Target, a YCII-related domain-containing protein from Actinomycetes: MSHFAVELVYGPDRARLEEVRPAHREYAKRLAEEGVLLAGGPWADDSGAMLVYSATDVDELRGVLDADPYTPAGVIEKVTIREWTPRTGQWL

Starting nanobody binder, numbered sequentially along its chain: QVQLAESGGGLVQAGGSLRLSCAASGRGAIILREGWFRQAPGKERDFVAGIFVKSGTTYYADSVKGRFTITRDNYKNTLYLQMDSLKPEDTAVYYCKGVYRDESTGRPFDVWGQGTLVTVSS

Computed backbone of the complex, before any changes:
């Protein structure tokens, strides 16, 4: 299993973002319960989010991200994915 | 404690269809998700399709969307991959993979099957 840091930048349609957010939060809760989403949440200014995932590889992760309600709703302007190694942290 | 066994691979002509099966056996584990991966000769193993078992949510690699369908029979404990509109570039060894939680420790673990060869001739 590999780990990935993901940054999301929200698009300009704030009303659509807020409309879809409950479905996104339900999806995120399920991913957390299943060990896929290790941590996640929006930036303080709500301009986007930072998330940490566990997946087999980046291609599986892209599939998981594509199934996130935010993605088909078109509310994500940019996705940045970086593989990383968790070394130290209270959450590790 | 969990074992996965693929079947259904073989030779098929381009444009054809094939259905892969992956039977899971064993006990003491809660199924979180299962999926299919493939490895073409000389290439790295690539993701194909996955399913979250409890919700039934499916997800796919872009290269197979609309052509492949992942399903699971929870009663038979069997994962399927229906492969339609096959292309020569789909030729690979196909592996199933499961992600589980150990009931006694609560820790996640993963298991790979041994693979089944799919050859798509032009």
């Amino acid at each position: 299993m590999s780990h990935f840091a993901v940054e999301l930048v929200y698009g300009p349609d704030r009303a659509r973002l807020e409309e879809v957010r409950p479905a996104h939060r339900e999806y995120a809760k399920r991913l957390a319960e299943e060990g896929v989403l290790l941590a996640g949440g929006p930036w303080a200014d709500d301009s986007g989010a930072m998330l940490v995932y566990s997946a087999t590889d980046v291609d599986e992760l892209r599939g998981v991200l594509d199934a996130d309600p935010y993605t088909p709703a078109g509310v994500i302007e940019k996705v940045t994915i970086r593989e990383w190694t968790p070394r130290t942290g209270q959450w590790l | 404690q969990v074992q996965l066994a693929e079947s259904g691979g073989g030779l098929v002509q381009a444009g054809g269809s094939l259905r892969l099966s992956c039977a899971a056996s064993g006990r003491g584990a809660i199924i979180l998700r299962e999926g299919w991966f493939r490895q073409a000769p000389g290439k790295e193993r690539d993701f194909v399709a996955g399913i979250f078992v409890k919700s039934g949510t499916t997800y796919y690699a872009d290269s197979v969307k609309g052509r492949f369908t992942i399903t699971r029979d929870n009663y038979k404990n069997t994962l399927y991959l229906q492969m339609d509109s096959l292309k020569p570039e789909d030729t690979a060894v196909y592996y199933c993979k499961g992600v589980y939680r150990d009931e006694s420790t609560g820790r996640p673990f993963d298991v790979w099957g041994q693979g089944t060869l799919v050859t798509v001739s032009s």

All structures and binding outcomes here are computed predictions, not measurements.

## Trial 1

Q: Binder D110, in the CDR3 loop, only grazes target M1. Is D110R an upgrade or a downgrade?

A: A large predicted downgrade, so the starting design remains the parent sequence. The variant has no reliable placement on the target. A long, positive side chain may not suit this spot, but so faint a contact explains little.

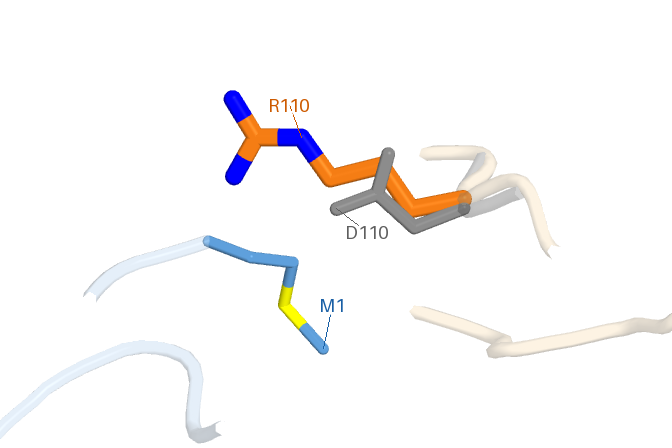
D110R overlaid on the parent's pose, with the old side chain gray, the new one orange and target M1 blue. These views use one predicted model apiece and draw its polar contacts as dashes; the discussion ignores those that don't recur across predictions.

## Trial 2

Q: Binder F52, in CDR2, rests against target L31, E34 and V36. Does F52W make a weaker binder?

A: Yes, it is predicted to be far weaker, with no convincing bound arrangement. Tryptophan is probably too bulky for this largely nonpolar patch.

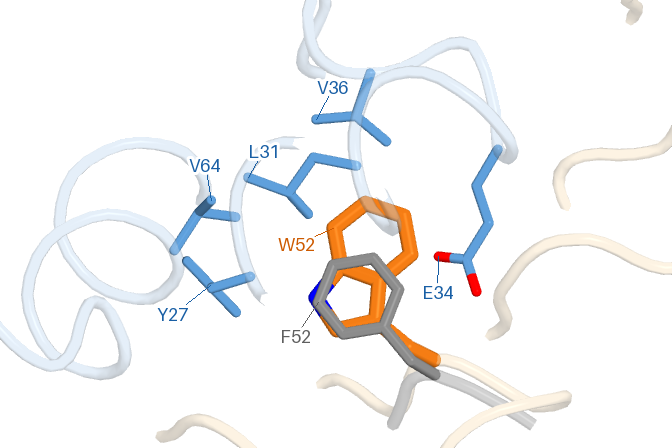
F52W beside target L31, E34 and V36.

## Trial 3

Q: Binder F52 covers that same patch. Binder Y59 hydrogen-bonds to target E60 and lies along G63 and V64, while binder R101 bonds to the backbone of target E33. What is the effect of F52D+Y59M+R101H?

A: Negative, and strongly so in the prediction. No dependable complex emerges. Placing a charge on a nonpolar patch and losing hydrogen bonds could both contribute.

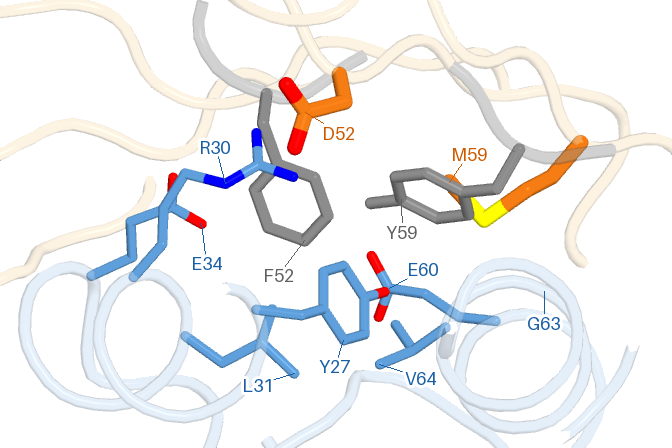
F52D and Y59M near target L31, E34, E60 and V64.

## Trial 4

Q: Binder T57, in CDR2, just brushes target Y27 and A67. Does T57I compromise binding?

A: It doesn't; predicted binding strengthens, and T57I joins the parent sequence. The isoleucine packs against target Y27, whose ring likely suits a larger, nonpolar neighbor better than threonine.

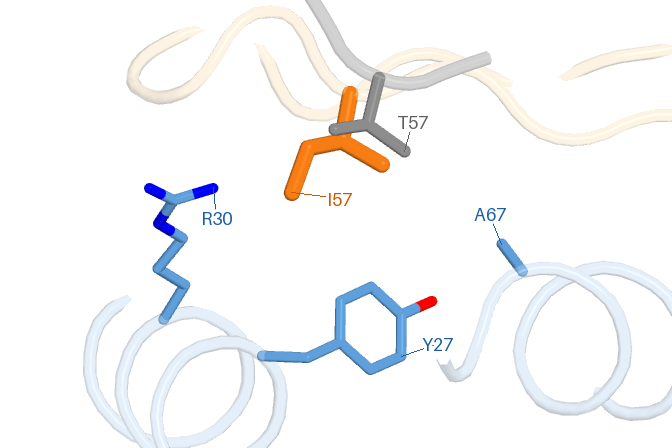
T57I with target Y27, R30 and A67.

## Trial 5

Q: Binder R33, in CDR1, touches target V36, hydrogen-bonds to the backbone of target S54 and forms a salt bridge with target E60. Binder I57 meets target Y27. R33Y+I57Q: keep or toss?

A: Toss; computed binding worsens sharply, and the binder's placement becomes uncertain. Tyrosine cannot replace arginine's charge, and glutamine makes a nonpolar contact polar, so either swap could be responsible.

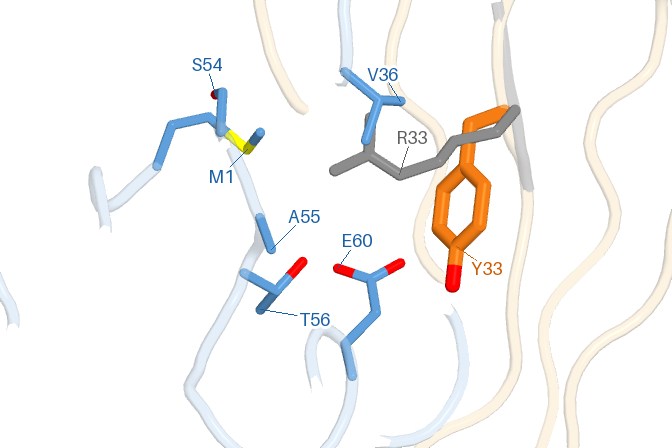
R33Y overlaid on the parent's pose, near target V36, S54 and E60.

## Trial 6

Q: Binder S55, in CDR2, hydrogen-bonds twice to target E34. Binder I57 contacts target Y27, and binder Y59 contacts target E60, G63 and V64. Would S55Y+I57V+Y59M lose grip?

A: Yes, its modeled grip loosens greatly, leaving no trustworthy pose. Replacing two hydrogen-bonding side chains may be the cause, though no swap is isolated.

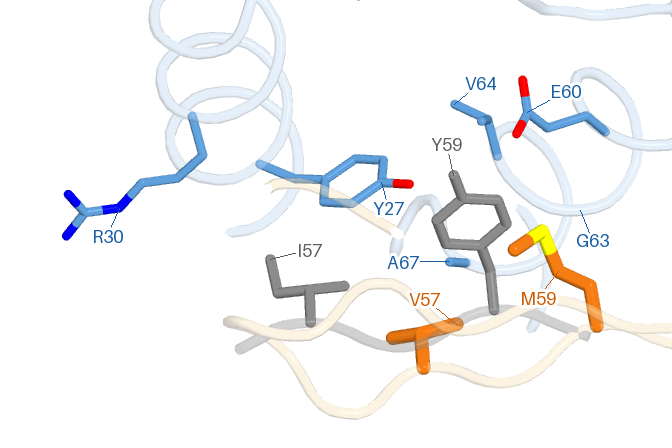
I57V and Y59M near target Y27, E60 and V64.

## Trial 7

Q: Given binder S55's two hydrogen bonds to target E34, is S55N an upgrade or a downgrade?

A: A predicted downgrade. Binder N55 and I57 now lean on target R30, but those hydrogen bonds disappear. Binder L32 also loses target E34, and binder F52 loses target V64. Serine's small size probably lets the loop sit close to the glutamate.

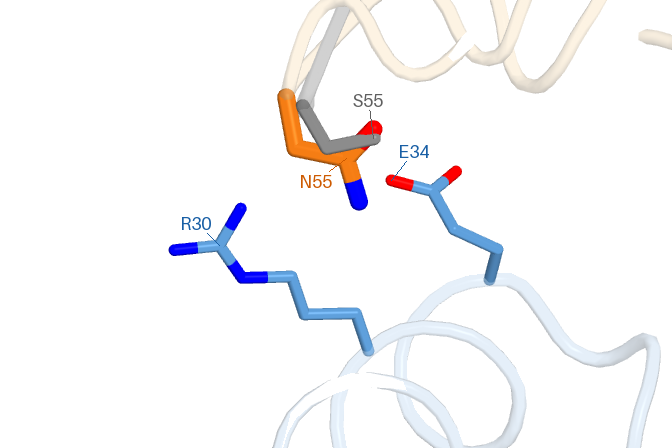
S55N with target R30 and E34.

## Trial 8

Q: In the parent sequence, F52 touches target L31, E34, V36 and V64, and binder Y59 touches target E60, G63 and V64. Does F52H+Y59N weaken the binder?

A: Yes, far weaker binding is expected, with no clear docking position. Smaller, more polar side chains probably cover these helical surfaces poorly.

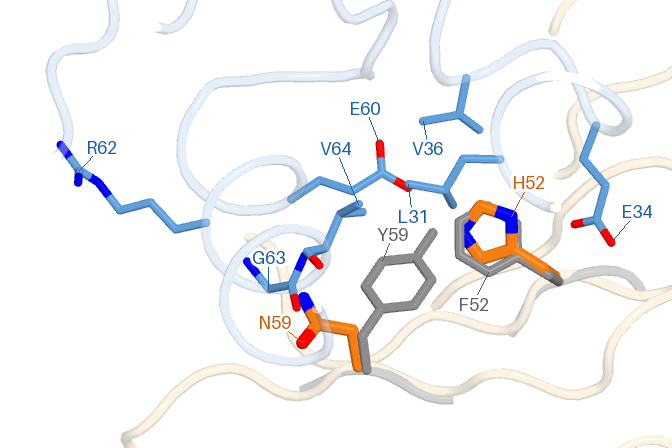
F52H+Y59N overlaid on the parent's pose, near target L31, V36, E60 and V64.

## Trial 9

Q: The same two binder rings, F52 and Y59, share target V64. What is the effect of F52W+Y59V?

A: Negative, by a wide computed margin, and no reliable complex appears. F52W is already damaging alone in trial 2, so valine's share is unclear.

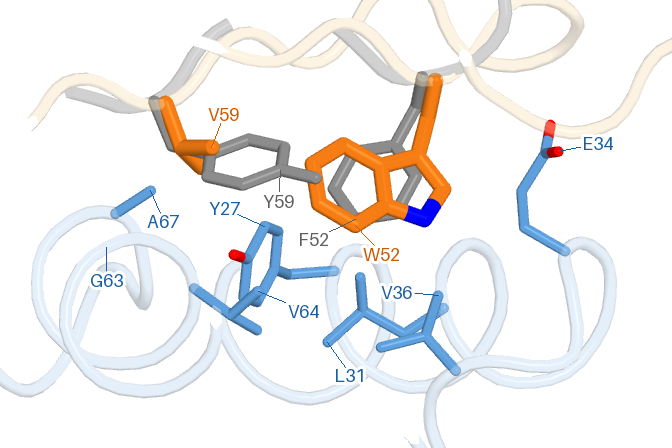
F52W+Y59V with target L31, V36, G63 and V64.

## Trial 10

Q: Binder F52 and Y59 lie against the target's helices, while binder D110 skims target M1. Does F52L+Y59L+D110N compromise binding?

A: Yes, predicted binding is badly compromised, and the pose is unresolved. Leucine stays nonpolar but cannot reproduce the tyrosine's hydrogen bond to target E60, one possible cause among several.

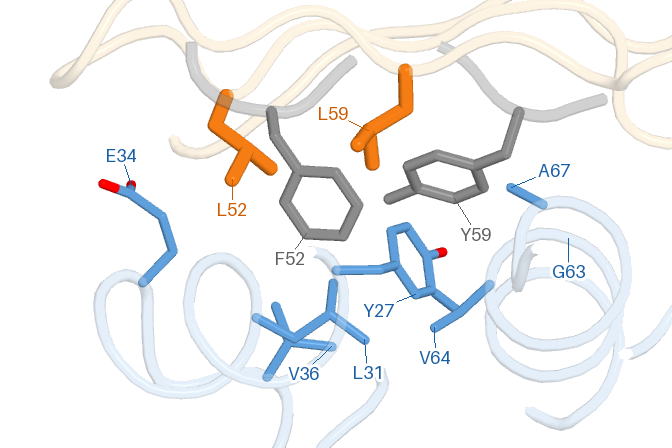
F52L and Y59L with target L31, V36, G63 and V64.

## Trial 11

Q: Binder V53 and D110 make glancing contact with target E34 and M1, respectively, and binder Y59 bonds to target E60. V53F+Y59F+D110P: keep or toss?

A: Toss; modeled binding falls steeply, without a credible placement. The missing tyrosine hydroxyl, the added bulk at binder position 53 or proline's backbone constraint could each matter.

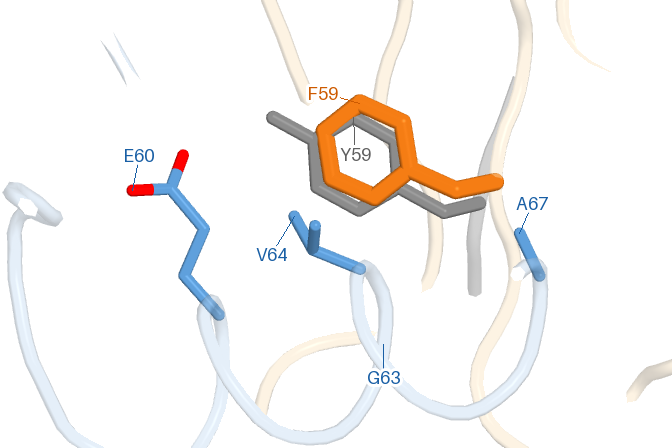
Y59F beside target E60, G63 and V64.

## Trial 12

Q: Binder K54 scarcely reaches target E34, while binder I57 and V99 sit against target Y27 and M1, respectively. Would K54S+I57G+V99D lose grip?

A: Yes, its predicted grip loosens. Binder S54 gains a hydrogen bond to target E34, but binder G57 holds no lasting contact. Binder D99 still touches target M1 and brings negative charge near target E60, which loses its salt bridge with binder R33. Lost packing on target Y27 is a plausible cause, though the effects cannot be separated.

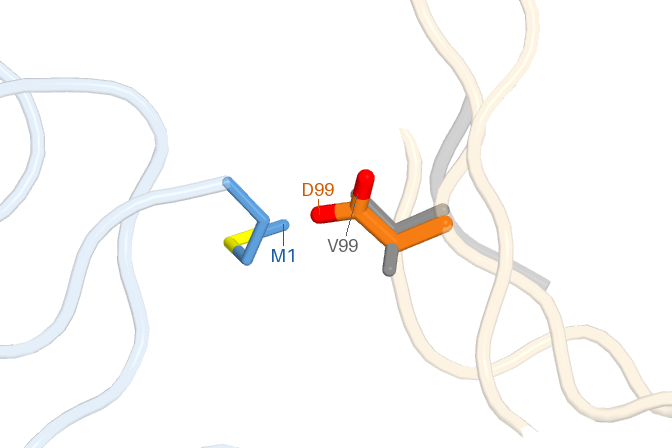
V99D beside target M1.

## Trial 13

Q: Binder F52 spans target L31, E34, V36 and V64, and binder I57 meets target Y27. Is F52L+I57M an upgrade or a downgrade?

A: Neither; it is a predicted sideways move, and the parent sequence stays. Binder L52 keeps only target L31 and E34, while binder M57 reaches target Y27 and R30. Binder V53 and K54 gain backbone hydrogen bonds to target E34, and the lysine also packs against it. Gains and losses may cancel.

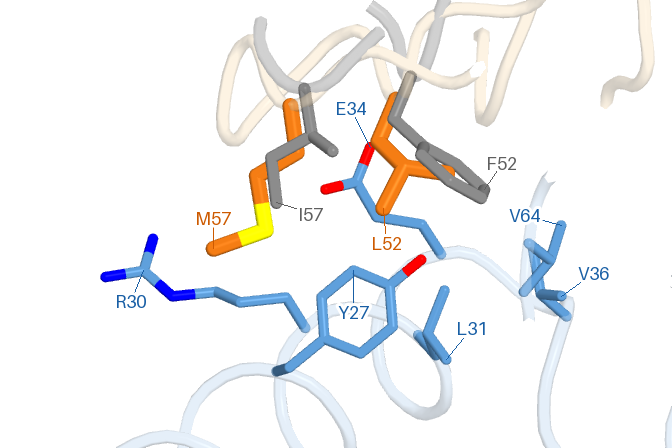
F52L+I57M with target Y27, R30, L31 and E34.

## Trial 14

Q: Binder R33 engages target V36, S54 and E60. Does R33Y alone make a weaker binder?

A: Yes, a far weaker one in the prediction, with no well-defined pose. This site likely needs arginine's flexible reach and hydrogen-bond donors, and perhaps its charge.

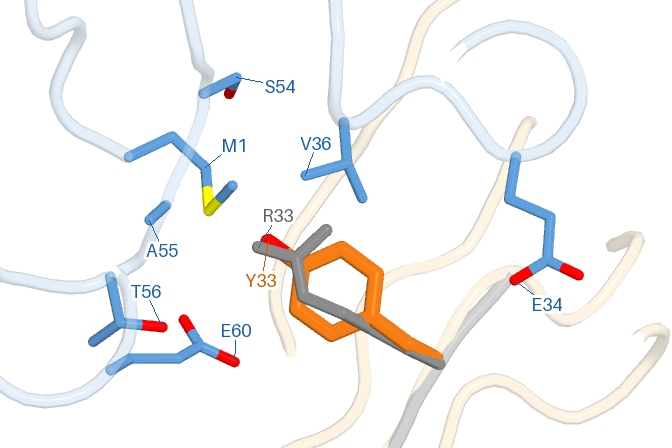
R33Y overlaid on the parent's pose, beside target V36, S54 and E60.

## Trial 15

Q: In the binder's CDR1, I30 has no stable target contact and L32 touches target E34. Binder F52 covers target L31, E34, V36 and V64. What is the effect of I30R+L32H+F52L?

A: Positive, as computed, and all three swaps enter the parent sequence. Binder R30 makes no lasting contact, binder H32 only grazes target E34, and binder L52 touches target E34 and V36. Binder V53 and K54 gain the same contacts with target E34 as in trial 13. Both trials include F52L, suggesting that leucine lets CDR2 settle around the glutamate, but no single swap can take credit for the improvement.

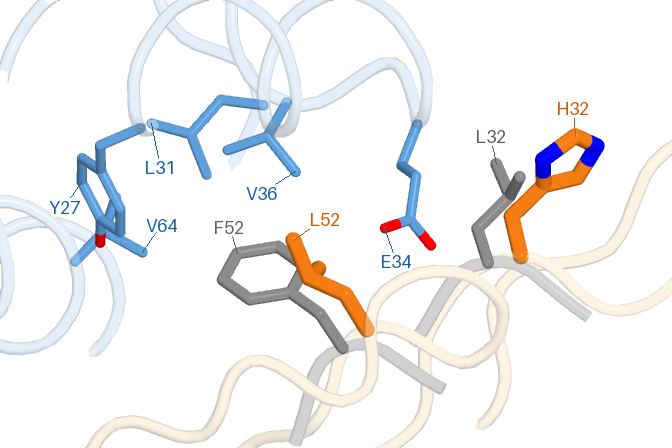
L32H and F52L near target L31, E34 and V36.

## Trial 16

Q: In the binder's CDR3, V99 rests on target M1, and E103 has no consistent target contact. Would V99D+E103D lose grip?

A: No, its predicted grip tightens, and both swaps are kept. Binder D99 still touches target M1, and binder D103 gains no steady partner. These contacts do not explain the improvement.

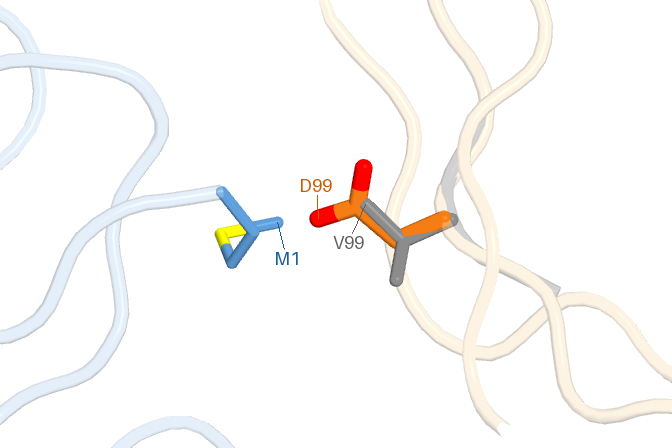
V99D next to target M1.

## What the predictions favor

The best design carries I30R+L32H+F52L+T57I+V99D+E103D and is predicted to bind far better than the start.

Final sequence: QVQLAESGGGLVQAGGSLRLSCAASGRGARIHREGWFRQAPGKERDFVAGILVKSGITYYADSVKGRFTITRDNYKNTLYLQMDSLKPEDTAVYYCKGDYRDDSTGRPFDVWGQGTLVTVSS

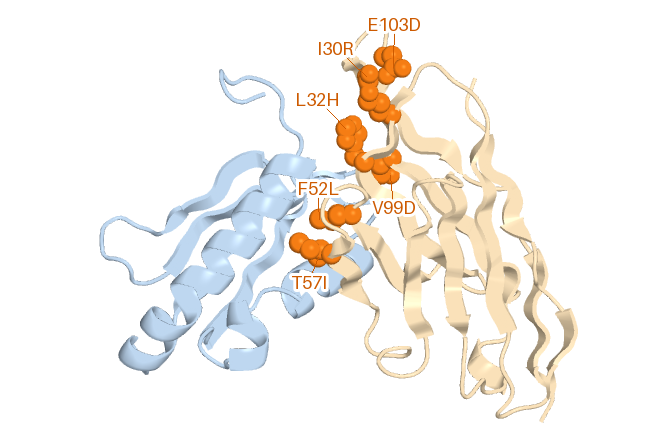
The final complex, with the target pale blue, the binder pale orange and side chains that differ from the start as orange spheres.

The predictions favor a CDR2 that surrounds target E34 with hydrogen bonds, using the backbone of binder residues 53 to 55 and the small hydroxyl side chain of binder S55. They also favor medium-sized nonpolar side chains nearby: binder L52 against target L31 and V36, and binder I57 against target Y27 and R30.

Arginine is favored at binder position 33, where it contacts target V36 and the S54 backbone, although its salt bridge is absent from the final model. Binder Y59 supplies a ring for the helix and a hydrogen bond to target E60. Every variant replacing it fares much worse, but always with other swaps present.

Among untested positions, binder F37, K97 and W112 surround target T56, binder F47 lies on target D59 and E60, and binder K65 pairs with target D66.

On the binder, the predictions argue against tyrosine at 33, tryptophan at 52, asparagine at 55 and arginine at 110. Less directly, they also disfavor polar residues at 52 and removing the side chain at 57.